# A nanobody against a DCC1-like thiol-disulfide oxidoreductase

The binder covers an exposed strand near the target's N-terminus, a leucine-rich patch beside it, and an adjoining surface dotted with charged residues. The target is a DCC1-like thiol-disulfide oxidoreductase family protein from an unclassified Pelagicoccus, possibly a single domain of it. All structures and effects on binding here are a prediction model's best guesses, and none has been measured.

Target sequence: MRSRKTDVLPLERPLLVWDGDCDFCKRCVLLWRRLVKQNVDDCPYQECSMQLDSVSSEQFARRVYLLEPGGNHLGGASAVYRSLASTRLRFLDRLYSKSHTFAAISETVYAFVARHRSVFSELLGALLPKKA

Starting nanobody: QVQLQESGGGLVQAGGSLRLSCAASGSTSSFYYMGWYRQAPGKQRELVAHSYSWGDPDYADSVKGRFTISRDNAKNTVYLQMNSLKPEDTAVYYCNAREYLRGLLTAVYWGQGTQVTVSS

Folding the sequences together gives this model.
Amino acid sequence: MRSRKTDVLPLERPLLVWDGDCDFCKRCVLLWRRLVKQNVDDCPYQECSMQLDSVSSEQFARRVYLLEPGGNHLGGASAVYRSLASTRLRFLDRLYSKSHTFAAISETVYAFVARHRSVFSELLGALLPKKA
Amino acid sequence: QVQLQESGGGLVQAGGSLRLSCAASGSTSSFYYMGWYRQAPGKQRELVAHSYSWGDPDYADSVKGRFTISRDNAKNTVYLQMNSLKPEDTAVYYCNAREYLRGLLTAVYWGQGTQVTVSS
Repeated sequence: MRSRKTDVLPLERPLLVWDGDCDFCKRCVLLWRRLVKQNVDDCPYQECSMQLDSVSSEQFARRVYLLEPGGNHLGGASAVYRSLASTRLRFLDRLYSKSHTFAAISETVYAFVARHRSVFSELLGALLPKKA
Repeated sequence: QVQLQESGGGLVQAGGSLRLSCAASGSTSSFYYMGWYRQAPGKQRELVAHSYSWGDPDYADSVKGRFTISRDNAKNTVYLQMNSLKPEDTAVYYCNAREYLRGLLTAVYWGQGTQVTVSS
């Protein structure tokens, strides 16, 4: 009988998992939400790490992950680009999959930005006006 | 066993207000999604308002500016404040909640519904 619990279903949409204790990550996610709207969900790993037990909290803290309904997951720049595939920026995902050079540069840039989060958090703060 | 119970429905004159509540029991964690749906006689169930725990609320066009969804995470309760009610808002209102489960799964729960009747 379905009356007690109704349904247990796979994820409805891709899920971007980010570090809820990271101010830089939070600012990035706020901007990213404007682009993806309702096509991709997001969740701080502190609330949803059970979705992917094979990835530790330390790994989630180092980079973002995208969990796809079919069971696949991506990390780093690839996750970001795939999450934007439903938007006008979808060419980034396509280029990532077609060009090894573009993928390598993308992951290098991602890792550099992630390593220097405090600097980029200050720069991103300047791009997110509080009242203007 | 998670169960959702709606309350706050009733009969009200057009232009009036009601506040619906949906209390969850049996849950050990927060829901990532809570929403209100309604079904008028002879019609299909439709979304009224919903909220992801990390996002802004979203509303059906027919209720924007009149209805407000809110949450009390400490009580695992979601509310629907319904102002400027119209006869076309007459329906059974259902609560929907969703939580993450292990293994890329989700659980989707429905309440039994509460009747809202708006008389002219």

Numbering runs sequentially along each chain, without an antibody scheme. At the start, the binder's CDR3 pairs its backbone with target D7, L9 and L11, while W54 in CDR2 rests against target R33 and D42 through P44. Each step mutates the best design so far, called the parent.

## 1. R102→W and T106→M

The predicted consequence of R102→W with T106→M is weakened binding. In the parent's CDR3, R102 forms a salt bridge with target D53, and T106 hydrogen-bonds to the backbone of target L9. Tryptophan removes the charge and methionine the hydroxyl, but the variant has no reliable pose to show which matters. The parent stays.

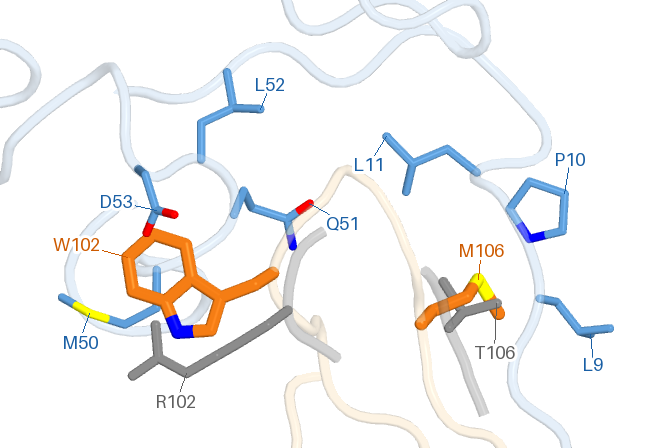
T106→M and R102→W near target L9 and D53, with old side chains gray, new ones orange and target residues blue. These views use one predicted model apiece and draw its polar contacts as dashes; the discussion ignores those that don't recur across predictions.

## 2. R102→H and L105→I

With R102→H and L105→I, modelled affinity worsens sharply. Histidine is a poor substitute in the salt bridge to target D53. Binder L105 lies against target V8 and P10, where isoleucine's branching near the backbone might fit differently. The complex is too uncertain to separate these effects, and both mutations are dropped.

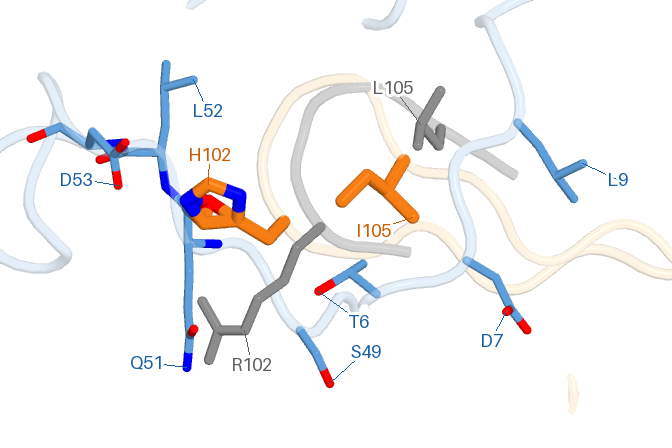
R102→H and L105→I with target D7, L9, Q51 and D53.

## 3. R98→Q and T106→D

For this binder, R98→Q with T106→D is predicted to hinder binding severely. R98, in CDR3, has no steady target contact to lose. Aspartate at 106 would put a charge where the binder pairs with target L9, which may be costly, though no dependable pose confirms it. Neither is kept.

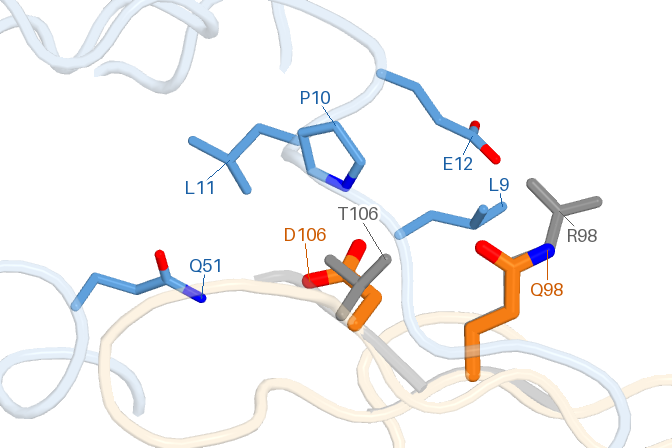
T106→D and R98→Q near target L9, L11 and E12, with the variant laid onto the parent's pose.

## 4. R102→P and L104→Y

The short version for R102→P and L104→Y is that better binding is expected. Proline gives up the salt bridge and settles against target M50, so that charge pair is evidently dispensable, at least in this combination.

Tyrosine keeps the leucine's backbone bond to target L11 and its packing on L11, L67 and G71. It loses target Q51, but reaches E68 and hydrogen-bonds to the G71 backbone. A ring with a polar tip plausibly suits this greasy patch edged by exposed backbone, and proline may also stiffen the loop. This becomes the parent.

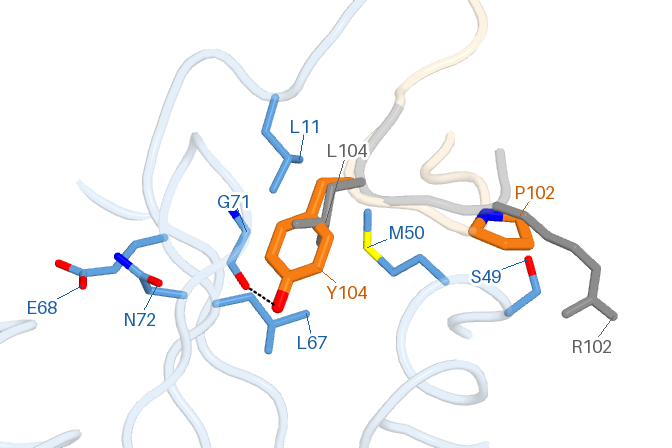
L104→Y and R102→P with target L11, M50, L67, E68 and G71.

## 5. G103→V, Y104→R and V108→I

Introduced together, G103→V, Y104→R and V108→I greatly impair predicted binding. Binder G103 only grazes target M50, but may supply a backbone turn that valine resists. Arginine replaces the ring on the leucine patch with a charge, while isoleucine is a modest change where the binder pairs with target D7. With no trustworthy pose, the cause stays open and the parent stands.

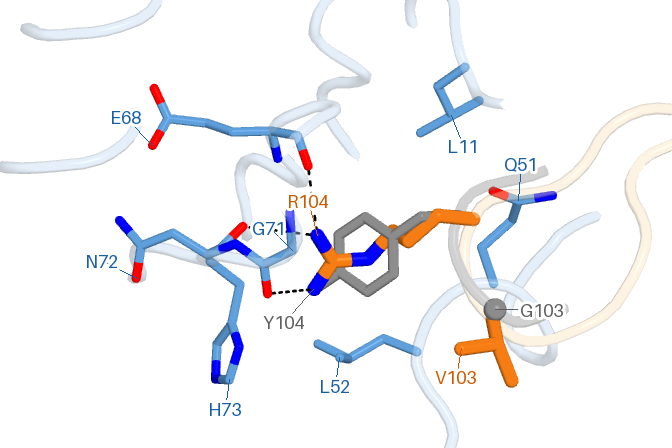
Y104→R and G103→V near target L11, Q51, E68 and G71.

## 6. Y100→D and L101→N

Y100→D with L101→N results in much weaker predicted binding. In the parent, Y100 nestles against target L11, L15, C43 and C48, and L101 touches target V8. Small polar side chains would probably cover these nonpolar surfaces poorly, although the variant cannot be placed with confidence. It is set aside.

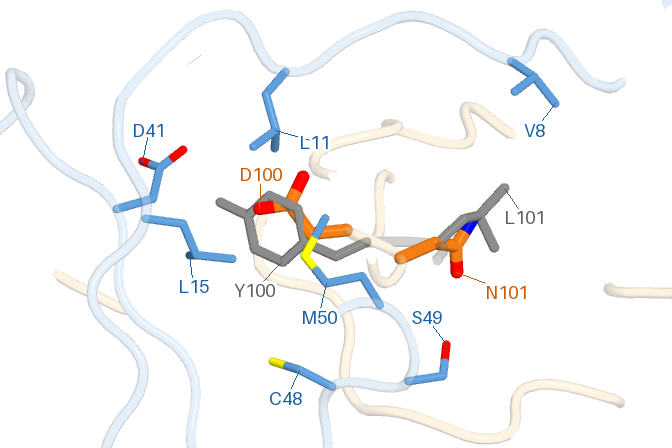
Y100→D and L101→N near target V8, L11, L15 and C48, with the variant laid onto the parent's pose.

## 7. Y100→D and Y109→L

After Y100→D and Y109→L, computed affinity falls steeply. Binder Y109 normally leans on target T6, and again no convincing complex emerges. The aspartate shared with step 6 is the natural suspect, since burying a carboxylate among leucines is expensive, but neither step tests it alone. The parent is unchanged.

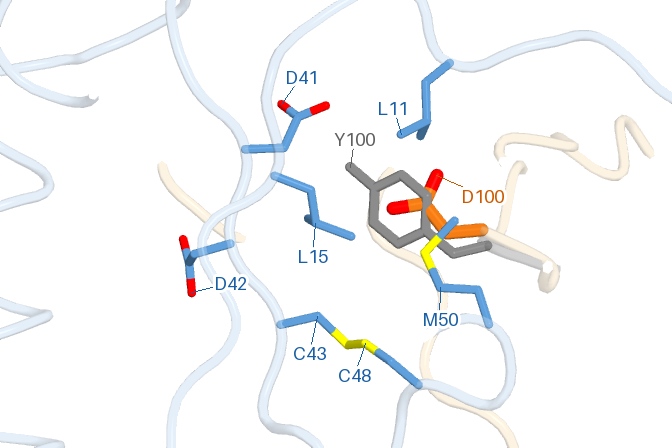
Y100→D near target L11, L15, C43 and C48, with the variant laid onto the parent's pose.

## 8. S53→D and Y104→M

In this design, S53→D with Y104→M hinders modelled binding. Binder position 53, in CDR2, makes no steady contact as either residue. Methionine retains target L11, L67 and G71 and adds L52, but loses E68 and the hydrogen bond to the G71 backbone, which may be part of the cost.

Elsewhere, binder Y52 meets target R13 and binder R98 forms a salt bridge with target E12. These gains do not rescue the variant, and it is dropped.

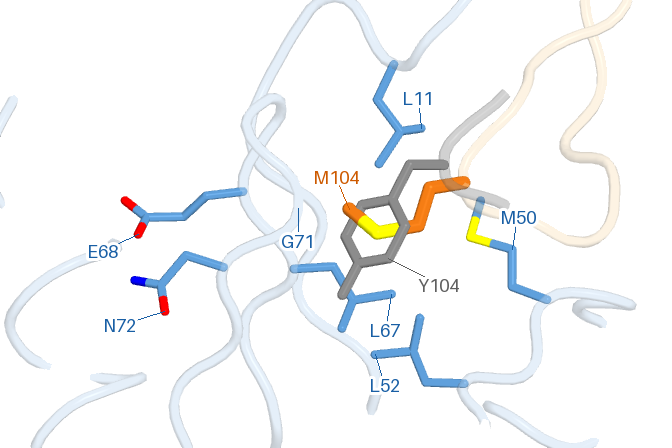
Y104→M with target L11, L52, L67, E68 and G71.

## 9. Y32→F and Y104→H

For Y32→F and Y104→H, the prediction is essentially no change. Position 32, in CDR1, stays clear of the target. Histidine keeps the contacts with target L11, L67 and G71, touches N72, and hydrogen-bonds to S54 and the backbones of E68 and G71. Binder S53 also picks up a hydrogen bond to target E47.

Another polar ring thus seems able to stand in for tyrosine. With no clear gain, the parent stays.

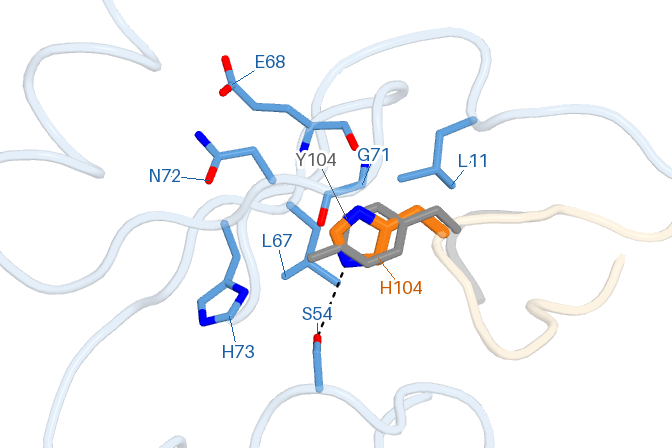
Y104→H with target L11, S54, L67, E68 and G71.

## 10. Y32→H and L101→F

Bringing in Y32→H and L101→F impairs predicted binding. Histidine engages target D42, C43, P44 and E47, which the tyrosine did not, while phenylalanine keeps the leucine's contact with target V8.

The pose shifts, giving binder Y52, S53 and W54 new contacts, but framework W110 loses its backbone bond to target K5. Loosening that end of the strand pairing may outweigh the additions. Neither mutation is retained.

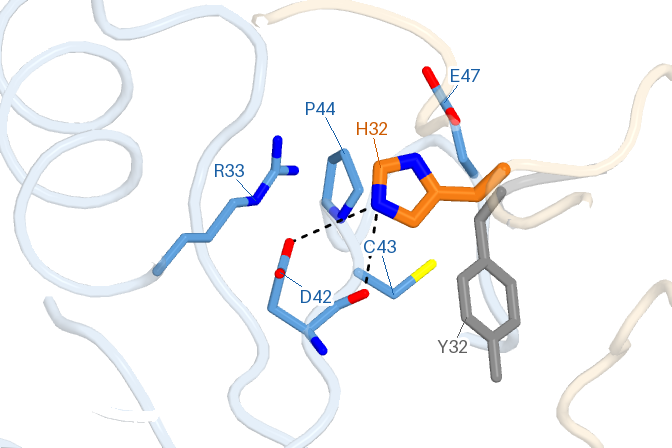
Y32→H with target R33, D42, P44 and E47, with the old binder laid onto the new pose.

## 11. T106→V and V108→M

The expected consequence of T106→V with V108→M is strengthened binding. Both positions keep their backbone bonds, to target L9 and D7 respectively, and methionine now also lies against L9.

Valine preserves threonine's strand-friendly branched shape, which the methionine and aspartate tried at 106 lack. That shape and the extra coverage of target L9 are both plausible contributors. The pair is carried forward.

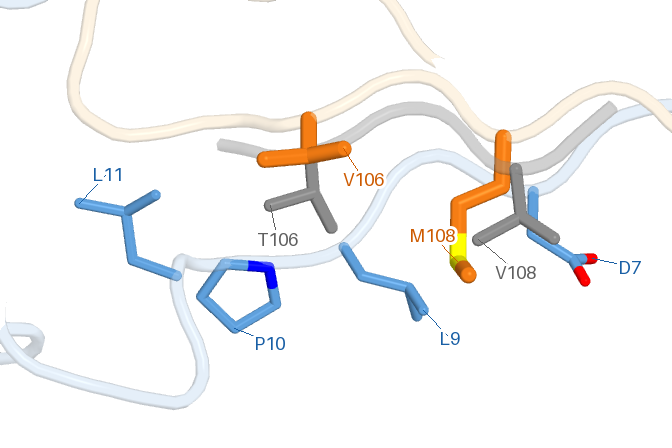
T106→V and V108→M along target D7, L9, P10 and L11.

## 12. G103→F and Y104→D

With G103→F and Y104→D, predicted affinity is far worse. Glycine only brushes target M50 and Q51, so phenylalanine adds considerable bulk close to the surface. Aspartate removes the ring from target L11 and L67 and would bring a negative charge near E68. Either could explain why the model finds no settled pose. The parent stays.

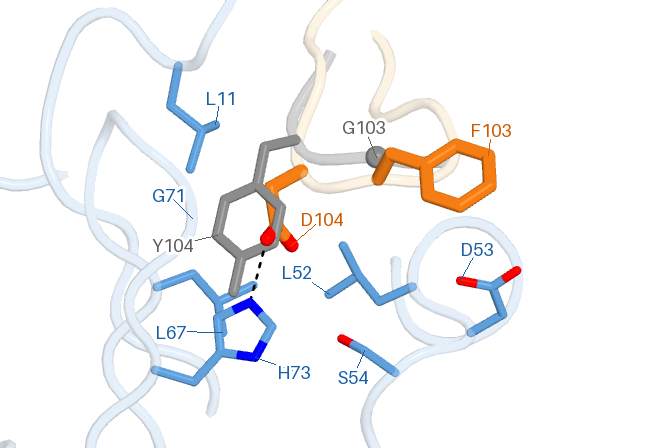
Y104→D and G103→F near target L11, L52, D53, L67 and G71.

## 13. S53→K, L105→H and M108→Y

Together, S53→K, L105→H and M108→Y help binding in the model. Where serine hardly reached target E47, lysine forms a salt bridge with it. Histidine trades a backbone bond to target Q51 for broader packing over V8, L9 and P10. Tyrosine keeps the contacts with target D7 and L9 and adds a hydrogen bond to E12.

The pose shifts too: binder Y32 now hydrogen-bonds to target R33 and D42, while binder W54 releases D42 and C43. Each new side chain looks complementary to its surroundings, but the credit cannot be divided. All three enter the parent.

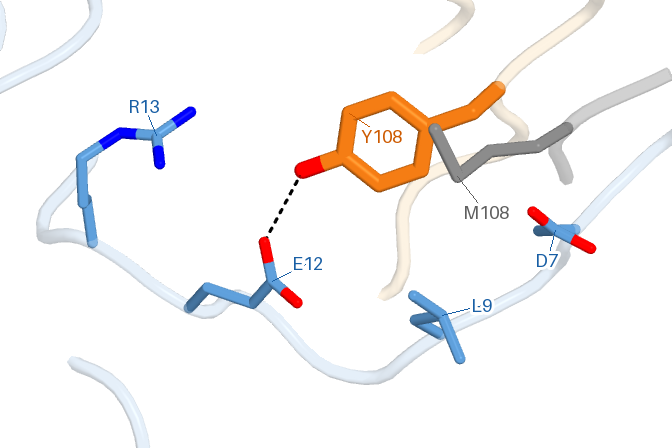
M108→Y with target D7, L9, E12 and R13.

## 14. Y32→K, Y52→D and Y104→R

In short, Y32→K, Y52→D and Y104→R are expected to make binding much worse. K32 forms a salt bridge with target D42 but sits close to the positive R33. Binder D52, replacing a CDR2 ring that lay on R33, has the mirror problem, pairing with R33 while approaching D42. Because these target charges are neighbors, attraction to one probably brings repulsion from the other.

R104 makes hydrogen bonds to the target backbone but loses packing on L52 and N72, and binder W54 loses its backbone bond to target R33. The variant is discarded.

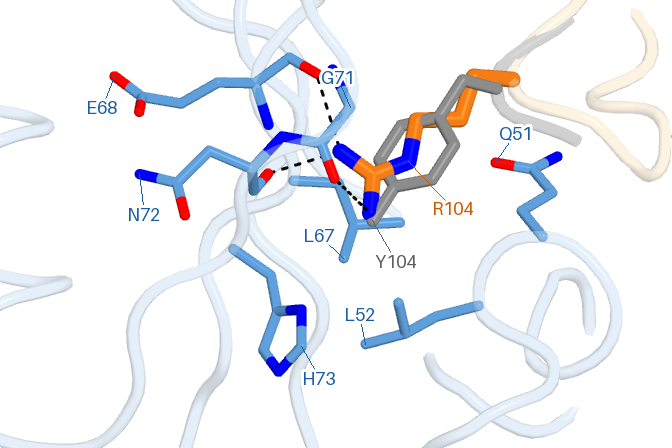
Y104→R with target L52, L67, E68, G71 and N72.

## 15. S30→R and Y108→V

When introduced into this binder, S30→R and Y108→V reduce predicted affinity. In CDR1, arginine turns a glancing contact with target E47 into packing and hydrogen-bonds to its backbone and to S49. Valine keeps target D7 and L9 but cannot bond to E12.

The pose moves, bringing binder Y100 to target D41 and L101 to V8, while binder Y32 loses its bonds to target R33 and D42. The lost hydrogen bonds may account for the decline. The parent is retained.

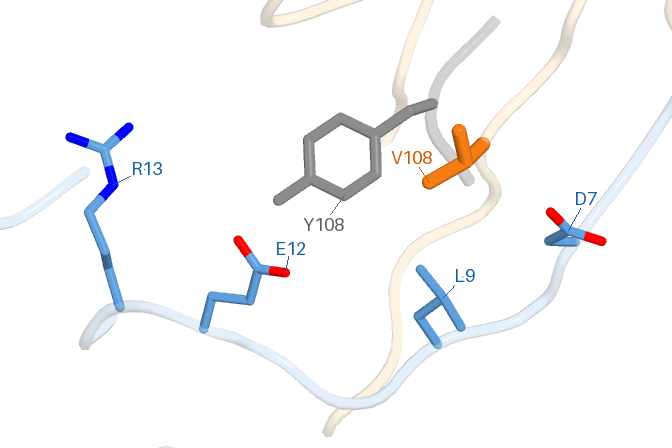
Y108→V with target D7, L9, E12 and R13.

## 16. Y100→I and Y104→S

Y100→I with Y104→S greatly weakens predicted binding. The parent's tyrosines both touch target L11, with Y100 also covering L15, C43 and M50, and Y104 covering L52, L67, G71 and N72. Shrinking both probably leaves much of the patch bare, though there is no credible pose to inspect. Neither mutation is kept.

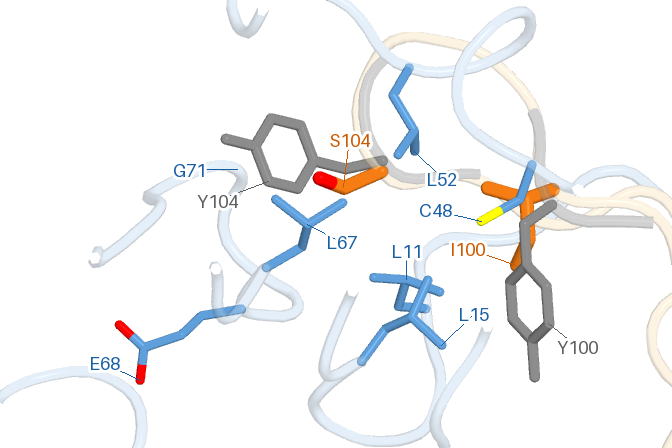
Y104→S and Y100→I near target L11, L15, L52, L67 and G71.

## The best design

The design from step 13 is best overall, carrying S53→K, R102→P, L104→Y, L105→H, T106→V and V108→Y relative to the start. It is predicted to bind far better than the starting nanobody, although its modelled interface is only moderately confident.

Final sequence: QVQLQESGGGLVQAGGSLRLSCAASGSTSSFYYMGWYRQAPGKQRELVAHSYKWGDPDYADSVKGRFTISRDNAKNTVYLQMNSLKPEDTAVYYCNAREYLPGYHVAYYWGQGTQVTVSS

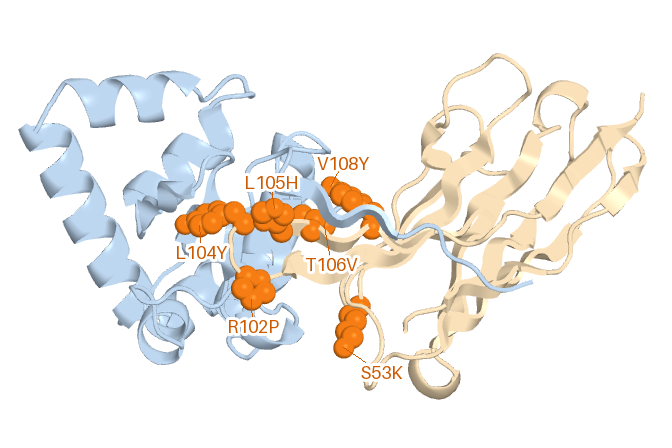
The whole final complex, with the target pale blue, the binder pale orange and side chains that differ from the start as orange spheres.

## What this target wants

The predictions favor a binder that pairs its backbone with target K5, D7, L9 and L11, here through W110, Y108, V106 and Y104. Along this stretch they favor a small branched residue at 106, histidine at 105 over target V8 to P10, and a large side chain at 108 that covers L9 and reaches E12.

On the leucine patch, they favor tyrosine at binder position 100 and a hydrogen-bonding ring, tyrosine or histidine, at 104, with proline at 102 and glycine at 103 between them. On the charged surface, they favor lysine at 53 facing target E47, alongside aromatic Y32, Y52 and W54.

They disfavor small or charged residues at 100 and 104, added bulk at 103, and new charges beside the target's R33 and D42 pair. Every step changes several residues at once, so these preferences are inferred from combinations.